# Editing a minibinder against a PqqD family protein

The starting design was a 93-residue minibinder that rested its β-strands against those of a PqqD family protein from Bacteroidaceae. All structures and binding effects here were computed; none was measured.

Target sequence: MKIKENLLERKIGERYFLNSSDNGSCVYIMNETTHKIYSLIKDGKDIPEIIDQLFDEFDVDKIELEADVNACIKDMINAGVIIQ

Starting design: QSISDKPVNLVKLGDDYYLILQNIDEEKYKKVVKVFKKFGIDGVSDYDEDSYYEYEGYTVAKNKINDKVIFIVFSTKDKSIYKISKELEKLLQ

Backbone model:
């Protein structure tokens, strides 16, 4: 699992925008939590590593965290941000 | 959240509206500037310069993606953004 190439990232307001460097189109918009997951994937982490790192960082229920991380990744795959 | 490839996208994210203008060349940028001035929106700069302006009630960001294409985001809580979006949709087809 890895991030699609040729994506440019910029924070605007309270959201992170991903644009294609080829044509400038905005392909995806992220909140802070999604951007953290995106960044960990870009760093080469797998899903278990992402869950473990976020669980250590936040005081949340691990089962809910796993569901949220997997749903977030599924959305990024459907949007073409993550390629498998 | 995914965005369509249309030049003008208006989305609500939380309590804020985001007007997203993409694939903007220099000719289209001149049209955007005229519309922003008509509605009293500051924060436009020269075509070649990136900019980010925070004002009371709105934010305007402009980024040059490559030599020919600009990306602009205008965000506000004010529903008047629908009128701006509609006018830009007509001009930027």
């Amino acid at each position: 699992m890895k991030i699609k190439e040729n994506l440019l990232e910029r924070k605007i307001g309270e959201r992170y925008f991903l644009n294609s460097s080829d044509n400038g189109s905005c392909v995806y918009i992220m909140n802070e939590t999604t951007h953290k997951i995106y960044s960990l994937i870009k760093d080469g982490k797998d899903i278990p590593e992402i869950i473990d790192q976020l669980f250590d960082e936040f005081d949340v229920d691990k089962i809910e965290l796993e569901a949220d991380v997997n749903a977030c990744i599924k959305d990024m795959i459907n949007a073409g941000v993550i390629i498998q | 959240q995914s965005i369509s490839d249309k030049p003008v996208n208006l989305v609500k994210l939380g309590d804020d509206y985001y007007l997203i203008l993409q694939n903007i060349d220099e000719e289209k940028y001149k049209k955007v500037v005229k519309v922003f001035k008509k509605f009293g929106i500051d924060g436009v700069s020269d075509y070649d310069e990136d900019s980010y302006y925070e004002y009371e009630g709105y934010t305007v960001a402009k980024n040059k993606i490559n030599d020919k294409v600009i990306f602009i985001v205008f965000s506000t809580k004010d529903k008047s953004i629908y009128k701006i979006s509609k006018e830009l949709e007509k001009l930027l087809q």

The binder's Tyr18, Ile20, Phe71 and Val73 gathered around target Phe17, while its Ala61 and Val73 met target Ile12. Hydrogen bonds joined binder Gln1, Gln22 and Asn63 to target Ile29, Cys26 and Arg10, respectively. Each mutant was made from, and compared with, the best design so far, called the incumbent.

## 1. Position 22

Asparagine went in place of binder Gln22, which touched target Ser25 and hydrogen-bonded to the target's Cys26 backbone. Predicted affinity was about maintained, and the edit was not kept. The shorter amide made both contacts too.

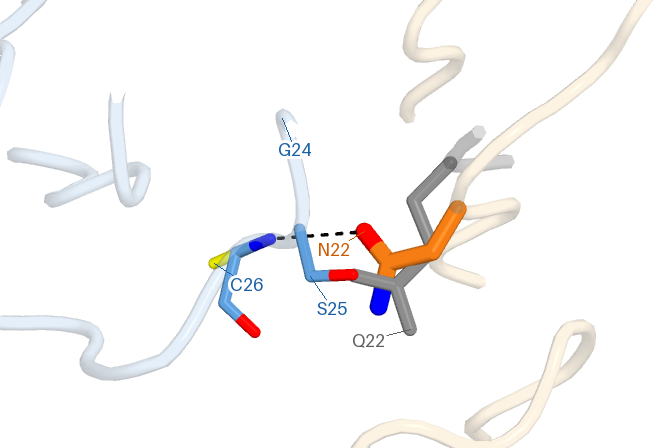
Asparagine (orange) in place of Gln22 (gray), beside target Gly24, Ser25 and Cys26 (blue). Only one of the repeated predictions is pictured each time, with dashes for its possible hydrogen bonds; the text follows the consensus of the predictions, so the two can differ.

## 2. Position 61

This mutant had isoleucine in place of binder Ala61, which lay against target Ile12. It was predicted to bind more loosely and was dropped. Isoleucine also reached target Arg10, but binder Asn63 stopped packing there, suggesting that the branched side chain crowded its neighbor.

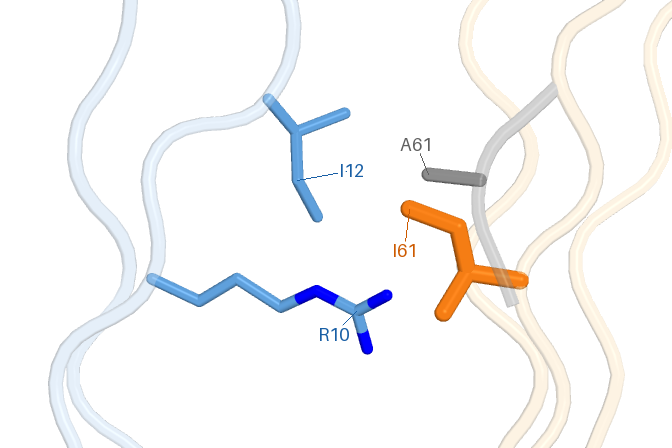
Isoleucine in place of Ala61, with target Arg10 and Ile12.

## 3. Position 66

Serine went in place of binder Asn66, a loop residue grazing target Ser21 and Asp22. With it, the modelled hold stayed about level, and the incumbent remained. Serine brushed only Asp22, so this side chain probably contributed little.

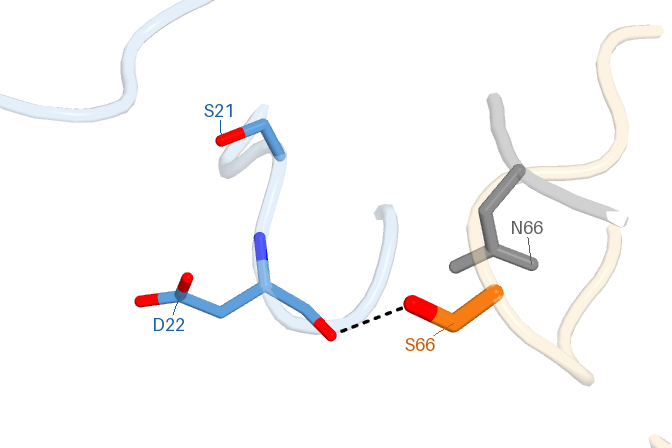
Serine in place of Asn66, near target Ser21 and Asp22.

## 4. Position 71

Leucine was tried in place of binder Phe71, which covered target Phe17, Asn19 and Cys26. The edit seemed to leave predicted affinity intact and was not retained. Leucine made no lasting contact, but binder Ile70 picked up target Asn19, perhaps compensating.

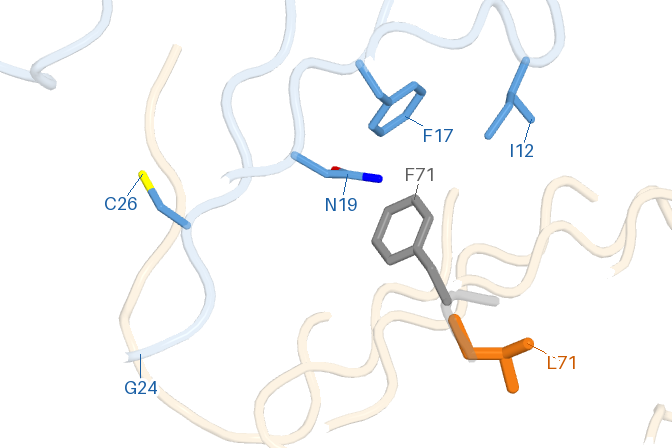
Leucine in place of Phe71, with target Phe17, Asn19 and Cys26.

## 5. Positions 51, 71 and 73

The binder received glutamate in place of Ser51, arginine in place of Phe71 and phenylalanine in place of Val73. Ser51 lacked a regular partner; the others both touched target Phe17. The computed call was weaker binding, and the mutant was dropped. No reliable pose emerged. Charge or bulk beside a hydrophobic patch may have hurt, but no edit was isolated.

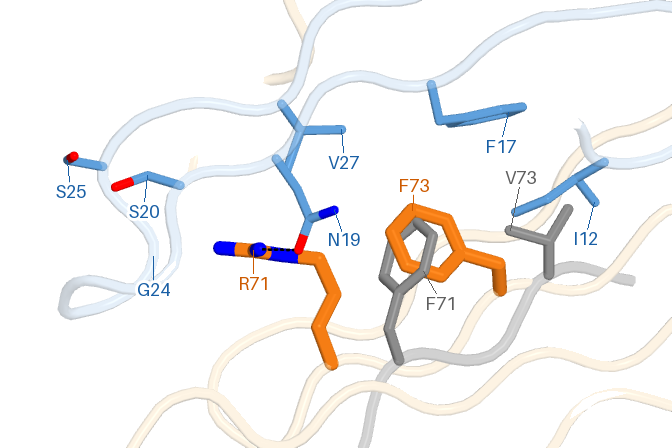
Arginine in place of Phe71 and phenylalanine in place of Val73, with target Ile12, Phe17 and Asn19.

## 6. Positions 13, 52 and 74

This mutant combined phenylalanine in place of Leu13, isoleucine in place of Tyr52 and glutamate in place of Phe74. Leu13 contacted target Arg15 and Ile29, Tyr52 skimmed target Lys11 to Gly13, and Phe74 had no consistent contact. Predicted binding moved upward, and the mutant became the incumbent.

Binder Phe13 kept leucine's contacts and added target Met30 and Asn31. Binder Ile52 had no stable partner, and Glu74 only grazed the target. Elsewhere, binder Ile3 gained a backbone hydrogen bond with target Val27. The ring's wider reach plausibly helped, though the three edits were not separated.

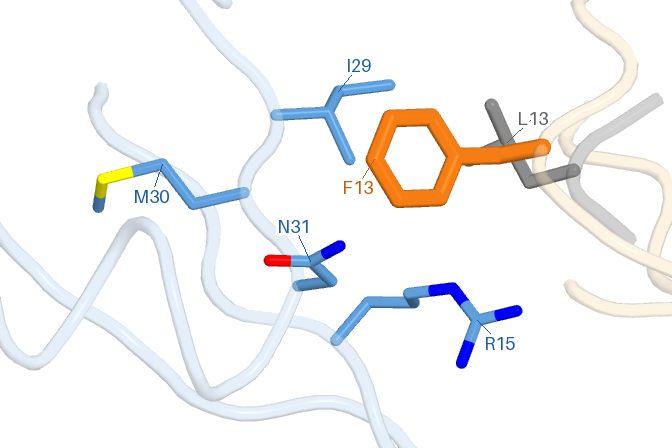
Phenylalanine in place of Leu13, with target Arg15, Ile29, Met30 and Asn31.

## 7. Position 22

Asparagine again went in place of binder Gln22, still in contact with target Ser25 and Cys26. Predicted affinity improved, and the edit was carried forward. Its own contacts persisted, while binder Asn23 gained a backbone hydrogen bond with target Gly24 and binder Ile3 reached target Tyr28. The shorter amide may have drawn the backbones together, a benefit that apparently depended on the surrounding sequence, given mutant 1.

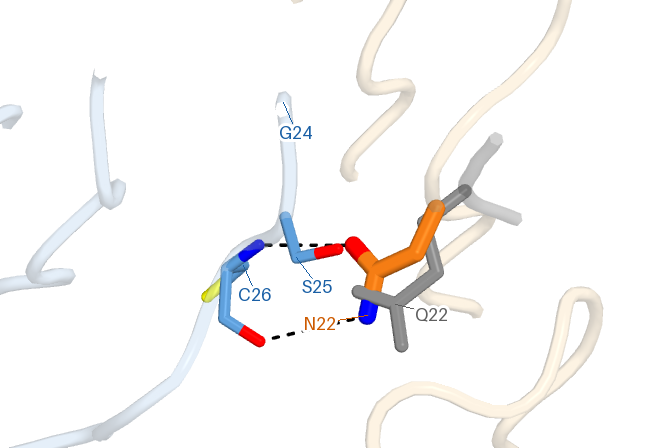
Asparagine in place of Gln22, with target Gly24, Ser25 and Cys26.

## 8. Positions 3, 14 and 18

The binder received phenylalanine in place of Ile3, leucine in place of Gly14 and histidine in place of Tyr18. Ile3 ran along target Cys26 to Ile29, Gly14 grazed target Arg15, and Tyr18 met target Arg15 and Phe17. The mutant was predicted to bind far more loosely and was discarded. It could not be placed reliably, leaving the cause unresolved.

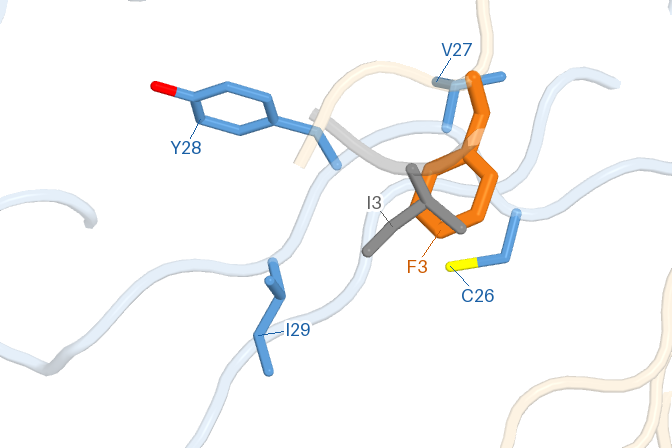
Phenylalanine in place of Ile3, laid onto the incumbent's pose beside target Cys26 to Ile29.

## 9. Position 63

Aspartate went in place of binder Asn63, which touched and hydrogen-bonded to target Arg10. With it, the modelled hold tightened, making this the incumbent. Aspartate formed a salt bridge with that arginine, probably helping by adding a complementary charge without extra bulk.

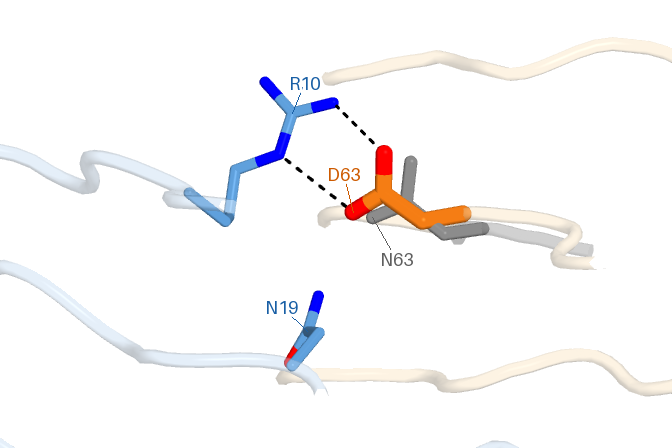
Aspartate in place of Asn63, with target Arg10 and Asn19.

## 10. Position 62

Glutamate was tried in place of binder Lys62, which scarcely reached target Arg10. Predicted affinity seemed intact, and the incumbent stayed. Glutamate was equally marginal, suggesting that an acid had to engage the arginine directly to help.

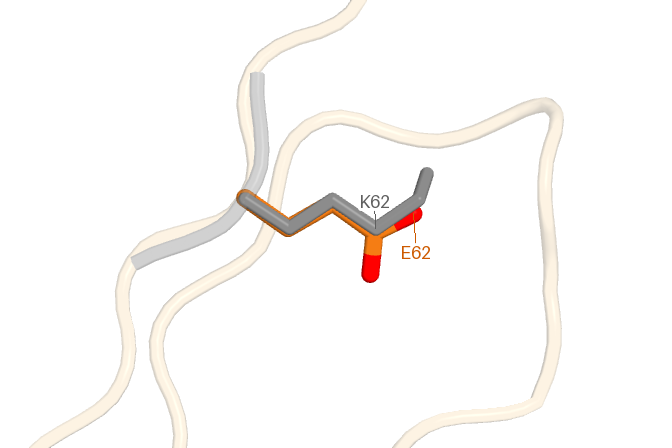
Glutamate in place of Lys62, with no target residue close enough to draw.

## 11. Position 14

Glutamate went in place of binder Gly14, in a loop brushing target Arg15. The computed binding call was about unchanged, and the edit was left out. Glutamate formed a salt bridge with Arg15 and a hydrogen bond to target Asn31, but binder Tyr18 lost its packing against the arginine, possibly cancelling the gain.

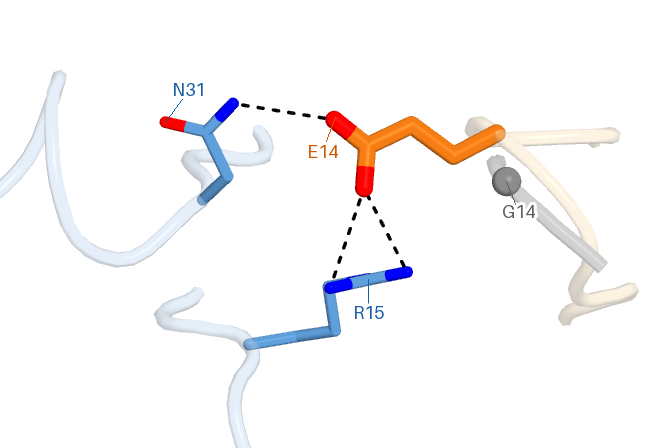
Glutamate in place of Gly14, with target Arg15 and Asn31.

## 12. Positions 11, 65 and 74

This mutant had alanine in place of Val11, asparagine in place of Ile65 and arginine in place of Glu74. Val11 touched target Ile29, Ile65 met target Leu8 and Ser21, and Glu74 rested on target Ile12. Predicted binding moved sharply downward, and the mutant was dropped. The target's Ile29 and Leu8 lost those partners, though binder Arg74 retained target Ile12. Reduced hydrophobic packing was a plausible cause, with no single edit isolated.

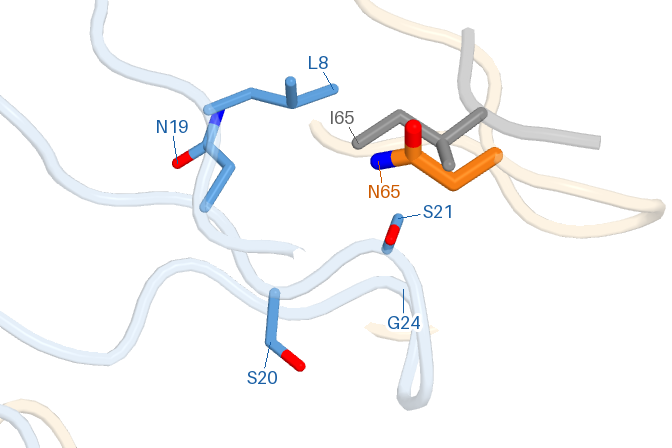
Asparagine in place of Ile65, with target Leu8, Asn19 and Ser21.

## 13. Positions 22, 72 and 74

The binder received phenylalanine in place of Asn22, leucine in place of Ile72 and aspartate in place of Glu74. Asn22 hydrogen-bonded to target Cys26, Ile72 covered target Ile12, Phe17 and Cys26, and Glu74 touched target Ile12. Predicted affinity worsened greatly, so the incumbent stayed. The new ring could not make the hydrogen bond, leucine missed Cys26, and aspartate let go of Ile12. Any of these losses may have contributed.

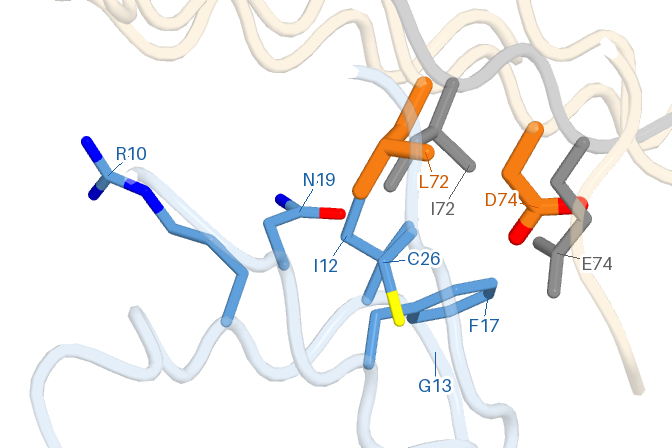
Leucine in place of Ile72 and aspartate in place of Glu74, with target Ile12, Phe17 and Cys26.

## 14. Position 70

Methionine went in place of binder Ile70, which lay against target Asn19, Gly24 and Ser25. The mutant was predicted to bind more loosely and was set aside. Methionine added target Cys26, but binder Ile65 lost target Leu8, so the longer chain may have displaced useful packing.

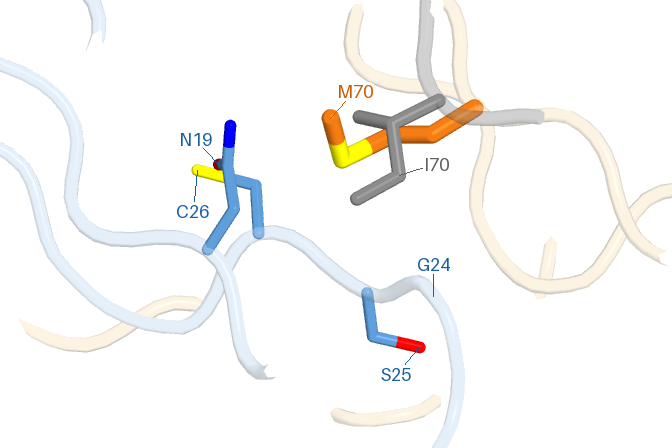
Methionine in place of Ile70, with target Asn19, Gly24, Ser25 and Cys26.

## 15. Position 74

Alanine went in place of binder Glu74, which rested on target Ile12. With it, the expected hold was much the same, and glutamate was retained. Alanine only grazed Ile12, suggesting that this contact was dispensable.

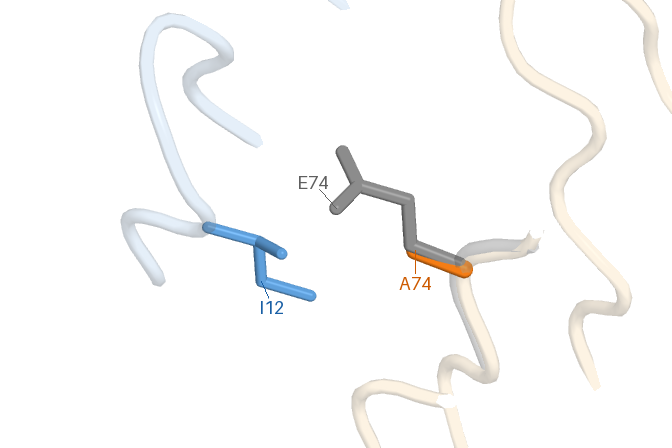
Alanine in place of Glu74, beside target Ile12.

## 16. Position 72

Tryptophan was tried in place of binder Ile72, which covered target Ile12, Phe17 and Cys26. The edit seemed to diminish predicted affinity and was dropped. The ring added target Arg10 and Asn19, but binder Thr59, Ala61 and Ile65 each lost packing. Its bulk probably pushed the neighboring strand away from the target.

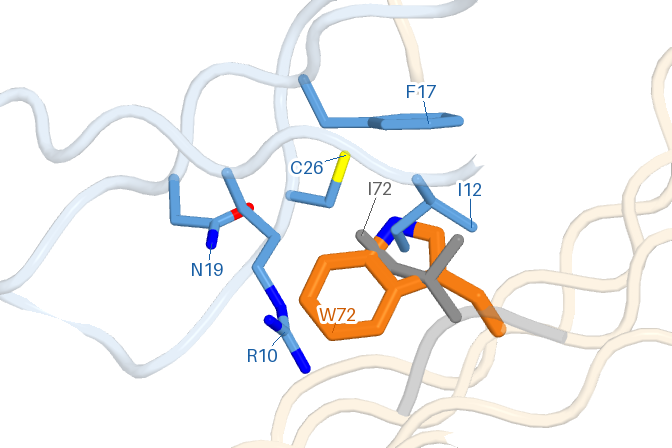
Tryptophan in place of Ile72, with target Arg10, Ile12, Phe17, Asn19 and Cys26.

## 17. Position 4

Glutamate went in place of binder Ser4, a loop residue skimming target Cys26. The computed binding call was roughly unchanged, and the incumbent stayed. Glutamate found no lasting partner and probably faced solvent.

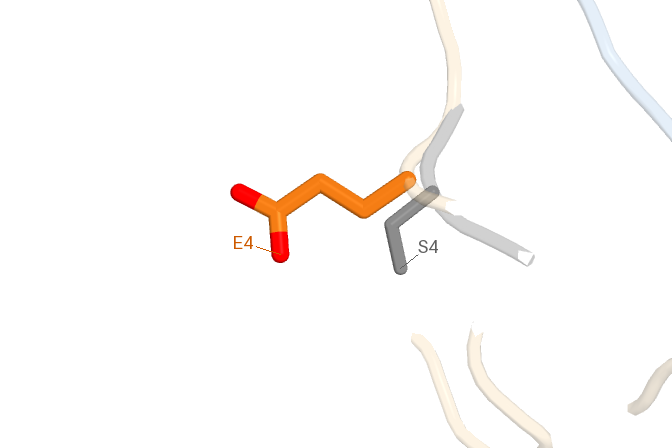
Glutamate in place of Ser4, with no target residue close enough to draw.

## 18. Position 52

Leucine went in place of binder Ile52, which lightly touched target Arg10, Lys11 and Ile12. Predicted binding moved in neither direction, and the edit was not kept. Leucine made the same faint contacts, so branching apparently mattered little here.

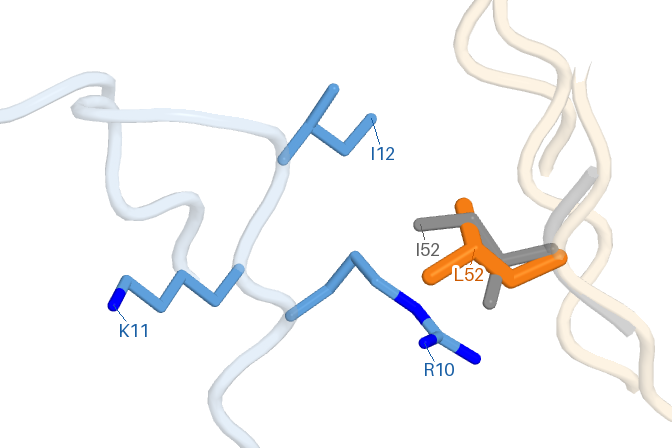
Leucine in place of Ile52, with target Arg10, Lys11 and Ile12.

## 19. Positions 22, 68 and 72

This mutant combined serine in place of Asn22, glutamine in place of Lys68 and asparagine in place of Ile72. Asn22 engaged target Ser25 and Cys26, Lys68 grazed target Gly24, and Ile72 covered target Ile12, Phe17 and Cys26. Predicted affinity worsened greatly, and the mutant was discarded. Serine preserved the hydrogen bond and glutamine stayed peripheral, while binder Asn72 lost target Cys26. A polar amide against hydrophobic side chains was a likely cost, though it was not tested alone.

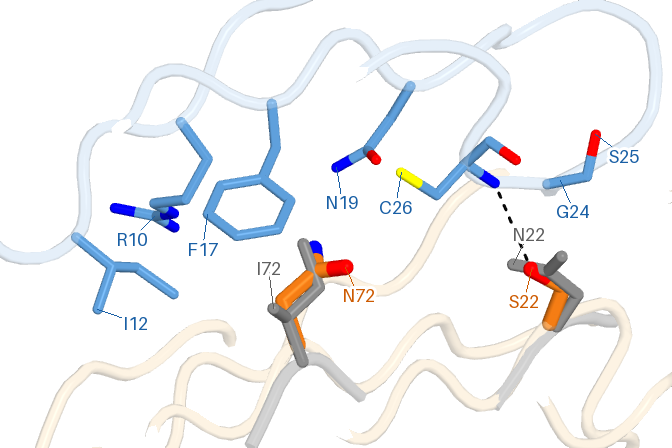
Asparagine in place of Ile72 and serine in place of Asn22, with target Ile12, Phe17, Ser25 and Cys26.

## What the predictions favored

Mutant 9 was the best design, with predicted binding far better than the start. It carried phenylalanine in place of Leu13, asparagine in place of Gln22, isoleucine in place of Tyr52, aspartate in place of Asn63 and glutamate in place of Phe74.

Final design: QSISDKPVNLVKFGDDYYLILNNIDEEKYKKVVKVFKKFGIDGVSDYDEDSIYEYEGYTVAKDKINDKVIFIVESTKDKSIYKISKELEKLLQ

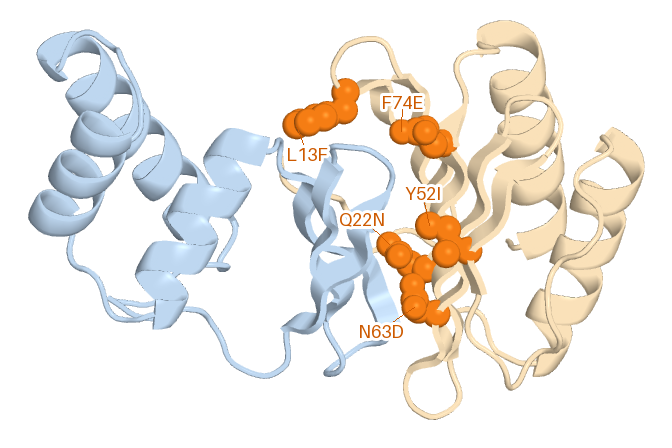
The final complex, with the target pale blue, the binder pale orange and side chains that differ from the start as orange spheres.

In this confidently modelled interface, the predictions favored compact hydrophobic side chains on the target's strands: binder Ile72 on target Ile12, Phe17 and Cys26, binder Ile70 near target Asn19, and binder Ile65 on target Leu8. The binder's Ile70 and Ile72 had taken over from its Phe71 and Val73, suggesting that their strand had shifted. Binder Ile3, Val11 and the aromatic Phe13 surrounded target Ile29, although these positions were only edited in combinations.

The clearest single-edit evidence favored aspartate at binder position 63, facing target Arg10, and, in the later background, a short amide at position 22, facing the target's Cys26 backbone. Backbone hydrogen bonds from binder positions 1, 3 and 23 lined the same stretch of target.

The predictions disfavored larger or longer side chains at binder positions 61, 70 and 72, where extra contacts came with losses next door. Combinations placing polar residues at 65 or 72 fared far worse. Single edits at the marginal positions 4, 52, 62 and 66 made little predicted difference.